# Nanobody designs against an Actinomycetes nuclear transport factor 2 family protein

Target sequence: MAETATEDTRQCARRYFEAWTTGDTATAGAALHPDFQFSAGDMQIDGRDAFLSAGAFPRDAVVTMVAEAYEGGVAFQMYDATLDGRTARIVEQLAVKDGLIVRSTFVTDMASFLALTGR

Starting nanobody, numbered sequentially along the chain: QVQLVESGGGLVQPGGSLRLSCAASGFTFSSYVMGWFRQDPGKEREFVAALFPKGDAPAYADSVKGRFTISRDNAKNTLYLQMNNPKPEDTAVYYCARAKEEDSTLFGLRFAYWGQGTQVTVSS

Predicted structure:
């Protein structure tokens, strides 16, 4: 039961990571619950459609998984995003329920992340 | 040239409401992420809300979510902030802001153009 929930969470989170990092935004979007909530620092976006309309996934960065952990309905994915020789390390905590991601908490050093996108 | 002019600030009682407006000119208003920030003297500017052009997707700071609503009227080139149930901690100068580049997305977003600000004071 708990092992099955952890495996379901791992498969869901890995499918999501593979989809958005390879540009398959339709598959990535389909992994999100309609009531999906996104947060990054102070910023919060409620709703899958709002998140997708905000241009949810980076297009040009090279993303490399650094570490991952899964337990129950929770995933932690640590990855590096590199653009133009600049790298930011991100941890994304995903909450998964019934095979869909209901929440993402995006954690990074904001100075490094803004430098990545600011060129 | 880009111009952003805020209005609608003033004194408001806790639990009341106030609507801020930002009149925009000098650019294609509907193509840019627009936002509201606020600042107390001696402190860093604080994000309040942003509105992404596709689908008018809103983003809010946790401290204002459920109380403030960002919206816009593209025909009038005007951005709004509806402030419901304001609290004394919402007292600040509020700034309208435009993203640096058109069609910015969540992870490429930077604000580079700012209005003069409008004071909001919530009585304690």
């Amino acid at each position: 039961m708990a092992e099955t929930a952890t495996e379901d969470t791992r498969q869901c989170a890995r499918r999501y990571f593979e989809a958005w990092t390879t540009g398959d935004t339709a598959t990535a979007g389909a992994a999100l619950h309609p009531d999906f909530q996104f947060s990054a620092g102070d910023m919060q976006i409620d709703g899958r459609d709002a998140f997708l309309s905000a241009g949810a996934f980076p297009r040009d960065a090279v993303v490399t998984m650094v570490a991952e952990a899964y337990e129950g309905g929770v995933a932690f994915q640590m990855y590096d995003a590199t653009l133009d020789g600049r790298t930011a390390r991100i941890v994304e905590q995903l909450a998964v329920k019934d095979g869909l991601i209901v929440r993402s908490t995006f954690v990074t050093d904001m100075a490094s992340f803004l430098a990545l996108t600011g060129r | 040239q880009v111009q952003l002019v805020e209005s609608g600030g003033g004194l408001v009682q806790p639990g009341g409401s106030l609507r801020l407006s930002c009149a925009a000119s000098g650019f294609t208003f509907s193509s840019y992420v627009m936002g509201w920030f606020r600042q107390d003297p001696g402190k860093e500017r604080e994000f309040v809300a942003a509105l992404f052009p596709k689908g008018d997707a809103p983003a809010y700071a946790d401290s204002v979510k459920g109380r403030f609503t960002i919206s816009r009227d593209n025909a009038k080139n005007t951005l709004y902030l509806q402030m419901n149930n304001p609290k004394p901690e919402d007292t600040a100068v509020y700034y309208c802001a435009r993203a640096k580049e058109e069609d910015s997305t969540l992870f490429g977003l930077r604000f580079a153009y700012w209005g003069q600000g409008t004071q909001v004071t919530v009585s304690s």

All structures and outcomes here are computed, not measured, with each effect judged by comparing predicted interfaces.

## Design 1: Phe107 to Leu

Changing Phe107 to Leu in the binder's CDR3 is predicted to diminish binding relative to the starting nanobody, which is the reference until a design improves on it. The phenylalanine rests against the target's Phe38, Ala56, Pro58, Phe106 and Phe113. Leucine keeps Pro58, Phe106 and Phe113 but loses the others.

The binder also shifts. Its Asp62 gives up hydrogen bonds with target Asp42 and Gln44, and its Lys65 no longer lies against Gln44. A smaller, nonaromatic side chain probably fills this ring-lined site less well.

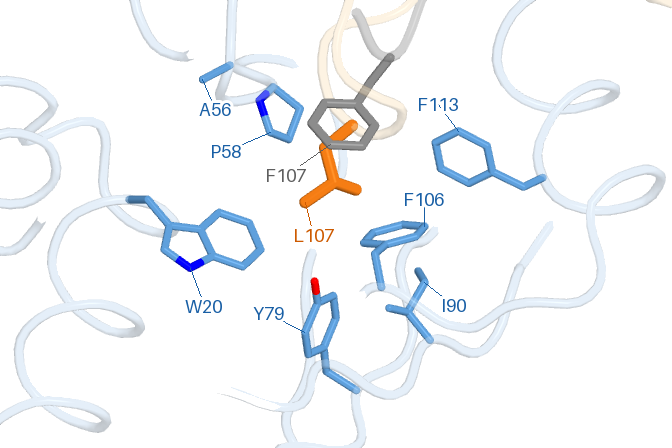
Phe107 to Leu near target Pro58, Phe106 and Phe113, with the old side chain in gray, the new one in orange and target residues in blue. The close-ups each come from a single predicted structure, whose polar contacts are dashed; only those that persist from model to model count as bonds in the text.

## Design 2: Thr105 to Phe

With Thr105 to Phe, also in CDR3, computed binding goes down. The threonine touches target Gly55, whereas the phenylalanine meets Phe38, Met43, Ile45 and Ala54 in a different binding pose. In the reference, the binder's Leu106 already contacts these residues, so the new ring may compete with its neighbor for the same surface.

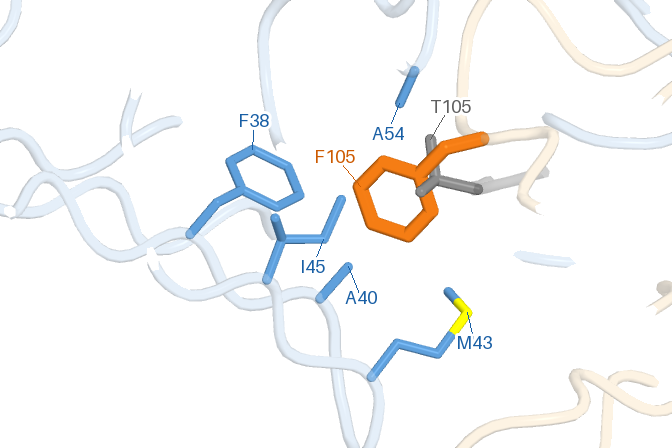
Thr105 to Phe near target Phe38, Met43, Ile45 and Ala54, with the old binder laid onto the new pose.

## Design 3: Ala57 to Phe

Ala57 to Phe, in CDR2, is expected to hurt badly. The alanine sits against Ala50 in a target helix. The mutant cannot be placed reliably on the target, so its contacts are unknown, but a phenyl ring may be too large for a spot where a methyl group already reaches the helix.

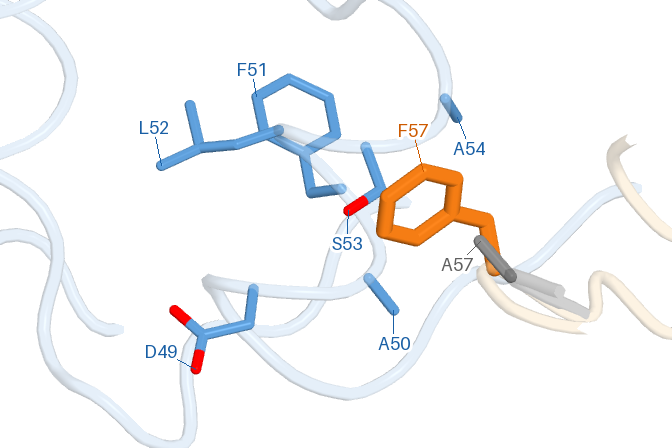
Ala57 to Phe beside target Ala50, Ser53 and Ala54, with the variant laid onto the reference pose.

## Design 4: Phe107 to Met

The design carrying Phe107 to Met is expected to be a much weaker binder. The prediction settles on no dependable arrangement of the two proteins. Methionine is hydrophobic, but its flexible chain lacks the flat face that phenylalanine offers to target Phe38, Phe106 and Phe113. Together with the leucine result, this suggests that hydrophobicity alone is not enough here.

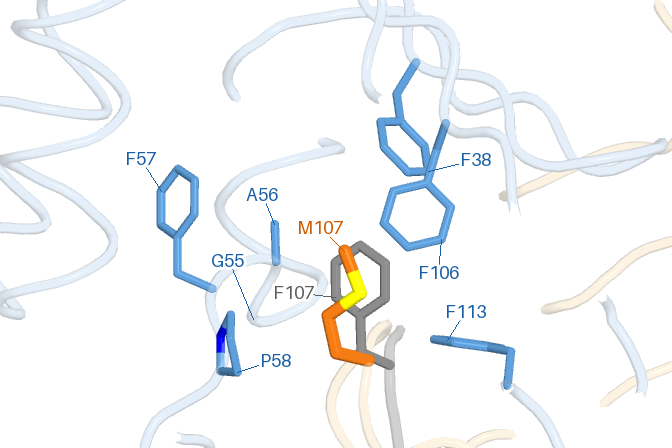
Phe107 to Met among target Phe38, Pro58, Phe106 and Phe113.

## Design 5: Ala59 to Ile

Computed binding goes down sharply when Ala59 in CDR2 is mutated to Ile. The alanine nestles against Met43 and Ile45 on a target strand, and the mutant's position on the target is uncertain. The binder's next residue, Tyr60, forms a backbone hydrogen bond with target Gln44, so the chains run close together here. A branched side chain could push them apart.

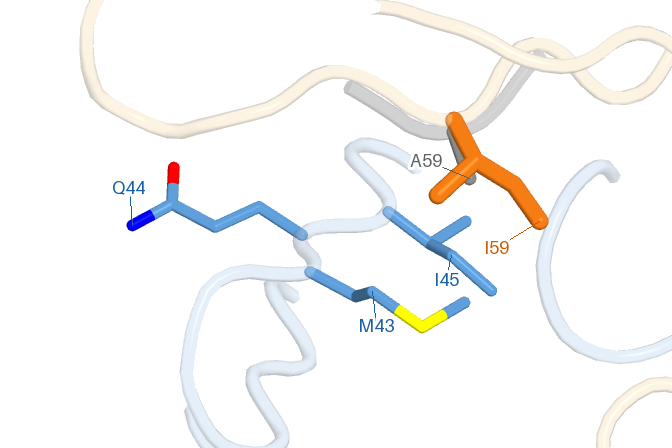
Ala59 to Ile next to target Met43, Gln44 and Ile45.

## Design 6: Ala99 to Thr

Ala99 to Thr, at the base of CDR3, is predicted to diminish binding greatly. The alanine has no consistent contact with the target, and the mutant yields no trustworthy complex, so the contacts do not explain the loss. An effect on the shape of the loop is one possibility.

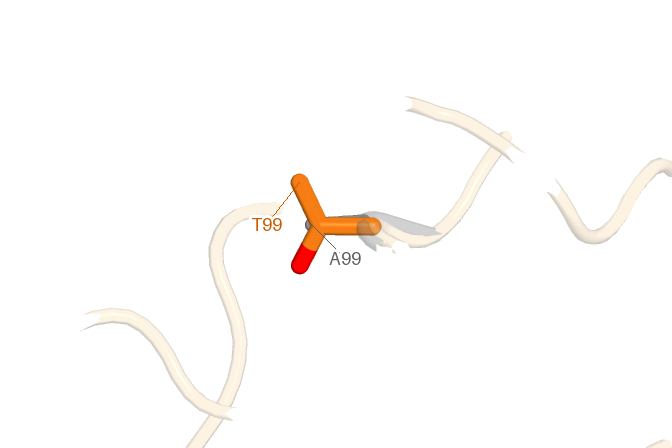
Ala99 to Thr, with the variant laid onto the reference pose and no target residue near enough to draw.

## Design 7: Leu106 to Tyr

Mutating Leu106 to Tyr in CDR3 is expected to hurt a great deal. The leucine fits among target Phe38, Met43, Ile45 and Phe51, while its backbone hydrogen-bonds to that of Ala54. With tyrosine, no reliable pose emerges. Its longer, rigid ring and polar hydroxyl may be hard to accommodate in this nonpolar patch.

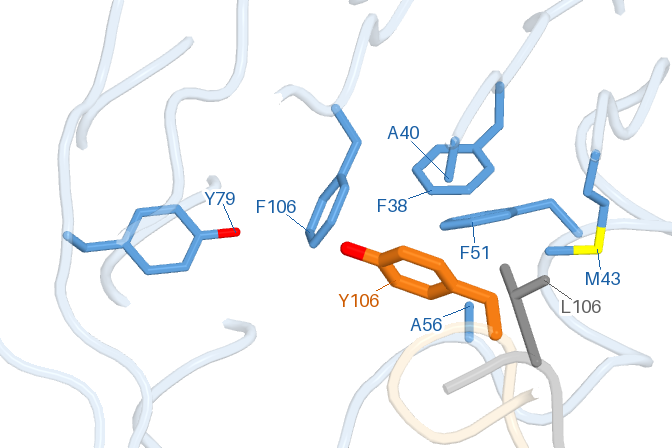
Leu106 to Tyr among target Phe38, Met43 and Phe51.

## Design 8: Phe52 to Trp

Phe52 to Trp, in CDR2, is predicted to boost binding greatly. The phenylalanine simply leans on target Ala54. Tryptophan keeps that contact and adds a hydrogen bond to the Ala54 backbone, which its ring NH can donate and phenylalanine cannot.

Nearby, the binder's Asp56 gains a hydrogen bond to target Ser53, and its Ala57 now touches Ser53 too. Binder Leu106 adds a backbone hydrogen bond with target Gly55, although Thr105 loses contact with that glycine. The tryptophan seems to seat both loops better against this stretch of the target. This design becomes the reference.

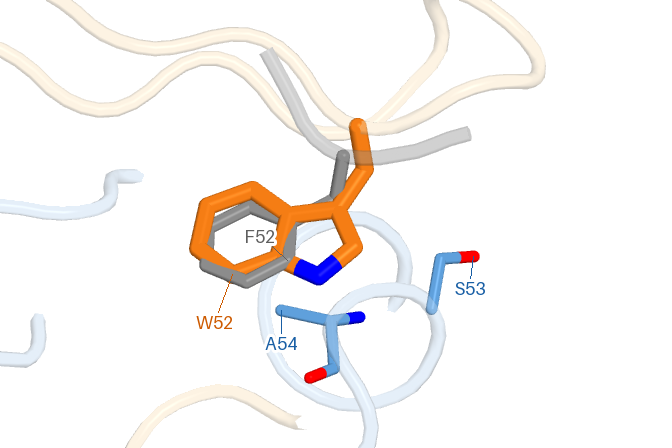
Phe52 to Trp beside target Ser53 and Ala54.

## Design 9: Asp56 to Tyr

Asp56 to Tyr, in CDR2, gives what is expected to be a far weaker binder than the Trp52 reference. The aspartate hydrogen-bonds to target Ser53, and the mutant has no well-defined place on the target. A short carboxylate is a good partner for a serine, and a bulky tyrosine probably cannot reproduce that geometry.

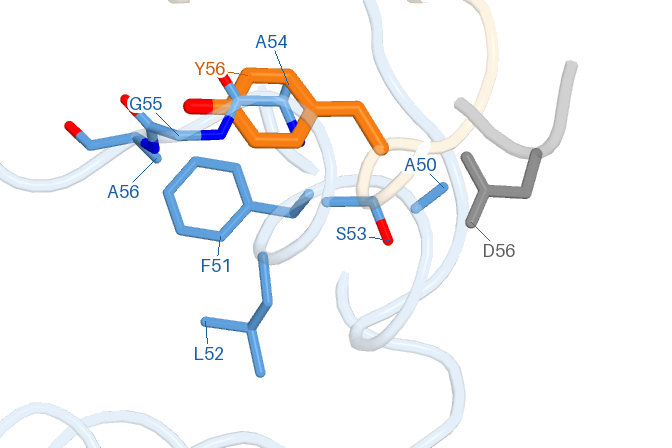
Asp56 to Tyr near target Ser53 and Ala54, with the variant laid onto the reference pose.

## Design 10: Ala57 to Gly

When the binder's Ala57 becomes Gly, computed binding goes down steeply. In the current reference, the alanine touches target Ala50, Ser53 and Ala54. Without its methyl group, the predicted complex is unreliable. Glycine may leave a gap against the helix and loosen CDR2. Since phenylalanine also fares poorly, the position seems to need a close fit.

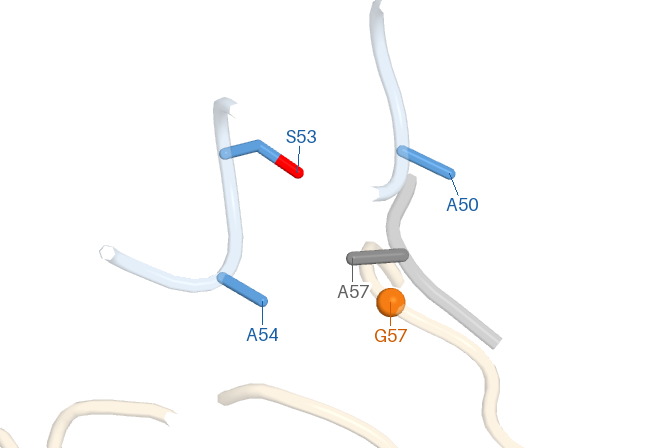
Ala57 to Gly facing target Ala50, Ser53 and Ala54.

## Design 11: Phe107 to Trp

Phe107 to Trp in CDR3 is expected to help. In the reference, the phenylalanine contacts target Phe38, Ala56, Phe106 and Phe113. Tryptophan gives up Phe38, keeps Phe106 and Phe113, and reaches Trp20, Pro58, Ala81, Ile90 and Leu116. It also hydrogen-bonds to the backbone of target Ala56, and the binder's Thr105 regains its contact with Gly55.

The larger ring system apparently fills more of the hydrophobic pocket while finding a partner for its NH. The new reference carries both Trp52 and Trp107.

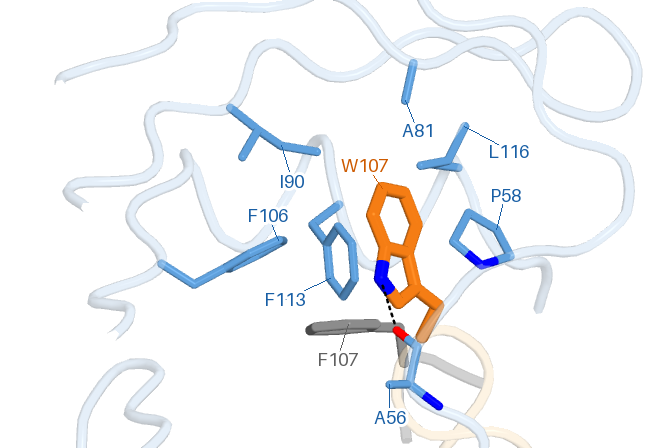
Phe107 to Trp among target Ala56, Pro58, Ala81, Ile90, Phe106, Phe113 and Leu116.

## Design 12: Ala59 to Trp

Replacing the binder's Ala59 with Trp is predicted to diminish binding severely. The alanine's snug contact with target Met43 and Ile45 gives way to a complex too uncertain to interpret. As with isoleucine, the likely difficulty is a lack of room against the strand.

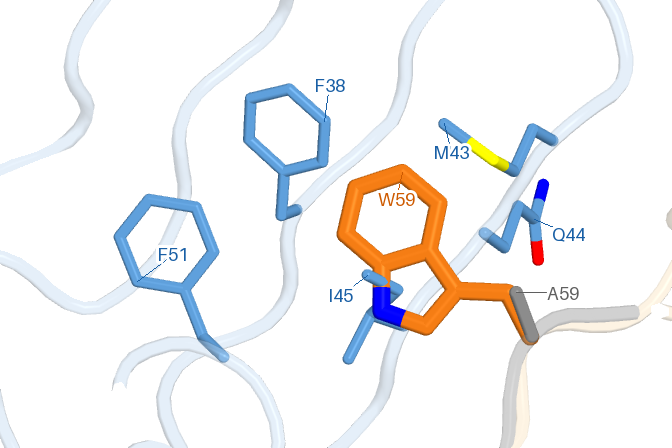
Ala59 to Trp near target Met43, Gln44 and Ile45, with the variant laid onto the reference pose.

## Design 13: Lys100 to Asp

With Lys100 to Asp in CDR3, computed binding goes down a long way. The lysine only grazes target Arg119. An acid might seem a better neighbor for an arginine, but the aspartate makes no lasting contact with the target.

Elsewhere, the hydrogen bond from binder Asp56 to target Ser53 disappears, as do the contacts of binder Ala57 with Ala54 and binder Arg110 with Leu114. The binder's Trp52 gains a contact with target Met43. These scattered changes suggest an indirect effect on how the loops sit.

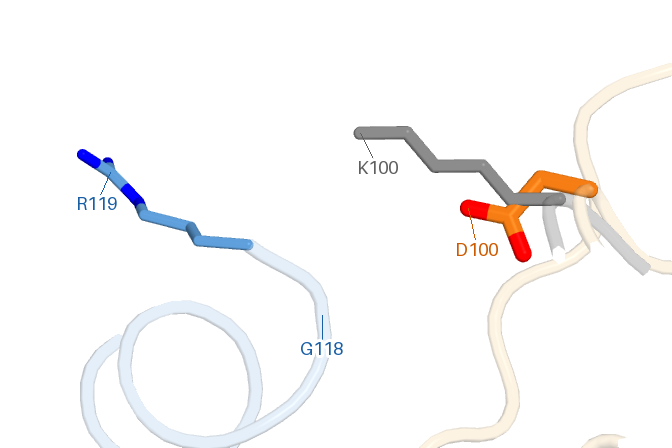
Lys100 to Asp near target Gly118 and Arg119.

## Design 14: Ala57 to Leu

A design with Ala57 to Leu in CDR2 is expected to be a much weaker binder. The alanine lies against target Ala50, Ser53 and Ala54, while the leucine version cannot be positioned with any certainty. Leucine and phenylalanine probably crowd the helix, and glycine probably offers it too little.

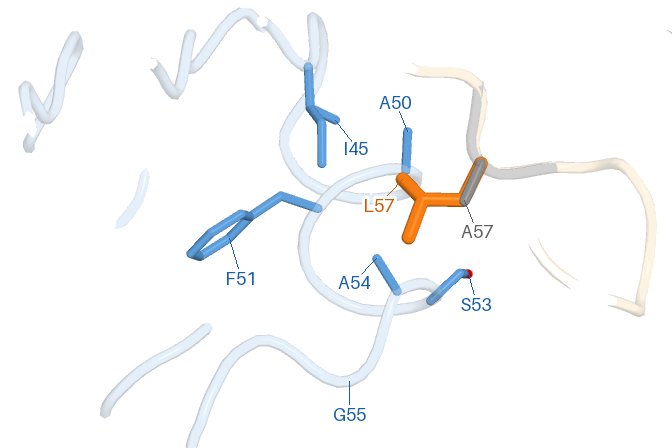
Ala57 to Leu near target Ala50, Ser53 and Ala54, with the variant laid onto the reference pose.

## Design 15: Leu106 to Pro

Leu106 to Pro in CDR3 is expected to hurt considerably. The leucine contacts target Phe38, Met43, Ile45 and Phe51, and makes backbone hydrogen bonds with Ala54 and Gly55. The proline mutant adopts another pose, keeping Phe38 and Met43 and meeting target Ala40, Phe106 and Phe113, but without those hydrogen bonds.

Proline has no backbone NH and restricts the loop's shape, either of which could disrupt the pairing. Taken with the tyrosine result, this suggests that both side chain and backbone matter here.

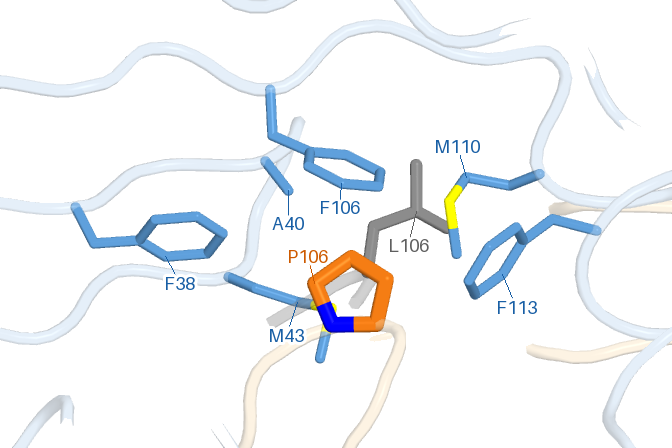
Leu106 to Pro near target Phe38, Ala40, Met43, Phe106 and Phe113, with the old binder laid onto the new pose.

## Design 16: Trp107 to Leu

Computed binding goes down markedly with Trp107 to Leu in CDR3. Leucine touches target Phe38, Phe106 and Phe113, but loses the tryptophan's reach to Trp20, Pro58, Ala81, Ile90 and Leu116, along with its hydrogen bond to Ala56. Binder Thr105 and Leu106 also lose their respective contact and backbone hydrogen bond with target Gly55. A large aromatic residue thus appears both to fill the pocket and to steady the neighboring loop residues.

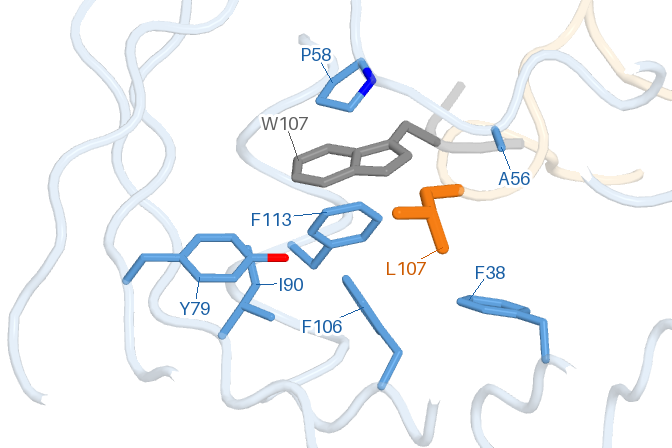
Trp107 to Leu among target Phe38, Pro58, Ile90, Phe106 and Phe113.

## Design 17: Gly108 to Thr

Gly108 to Thr, in CDR3, is predicted to boost binding. The glycine only brushes Thr117 in the target's last helix, whereas the threonine rests against it. The binder's Trp107 loses its contact with target Trp20, which suggests that this contact is dispensable. The added side chain probably fills a small gap and may also stiffen the loop. This mutation is kept.

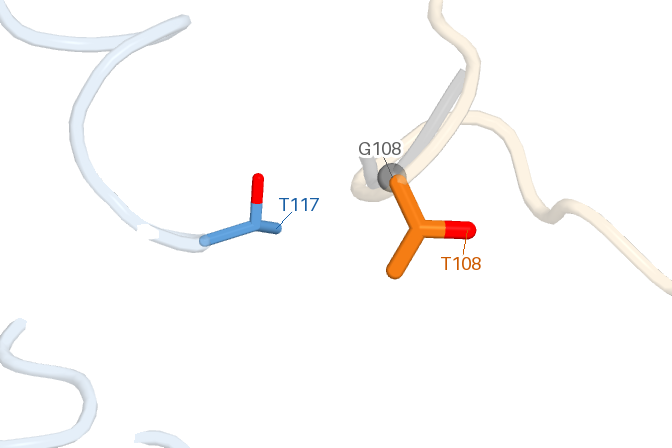
Gly108 to Thr beside target Thr117.

## What the target wants from a binder

The best design combines Phe52 to Trp, Phe107 to Trp and Gly108 to Thr. It is expected to be a far stronger binder than the starting nanobody, and its interface is predicted with confidence.

Final sequence: QVQLVESGGGLVQPGGSLRLSCAASGFTFSSYVMGWFRQDPGKEREFVAALWPKGDAPAYADSVKGRFTISRDNAKNTLYLQMNNPKPEDTAVYYCARAKEEDSTLWTLRFAYWGQGTQVTVSS

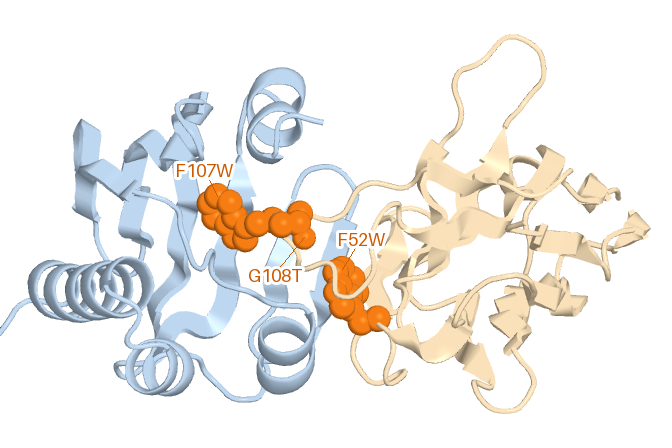
The final complex, with the target in pale blue, the binder in pale orange and the side chains that differ from the start as orange spheres.

In CDR3, the predictions favor a large aromatic residue at position 107. Tryptophan does best among those tried, occupying the pocket lined by target Phe57, Pro58, Ala81, Ile90, Phe106, Phe113 and Leu116 and hydrogen-bonding to the Ala56 backbone. Beside it, they favor leucine at binder position 106, against target Ile45 and Phe51 and with its backbone paired to Ala54 and Gly55. Threonine suits binder positions 105 and 108, facing target Gly55 and Thr117.

In CDR2, they favor tryptophan at 52 to bond with the target's Ala54 backbone, aspartate at 56 for target Ser53, and alanine at 57 and 59, where the fit against helix and strand seems tight.

Other contacts in the final model are untested by mutation. In the binder's framework, Phe47 touches target Met43, while Tyr60, Asp62 and Lys65 make polar contacts with Asp42, Gln44 and Asp46. Binder Glu101 forms a salt bridge with target Arg119, and binder Arg110 hydrogen-bonds to target Phe113, Leu114 and Thr117.

The predictions argue against added bulk at binder positions 56, 57, 59 and 105, glycine at 57, tyrosine or proline at 106, and leucine or methionine at 107. They also favor keeping the binder's Ala99 over threonine and its Lys100 over aspartate, even though the alanine makes no steady contact and the lysine sits near the like charge of target Arg119.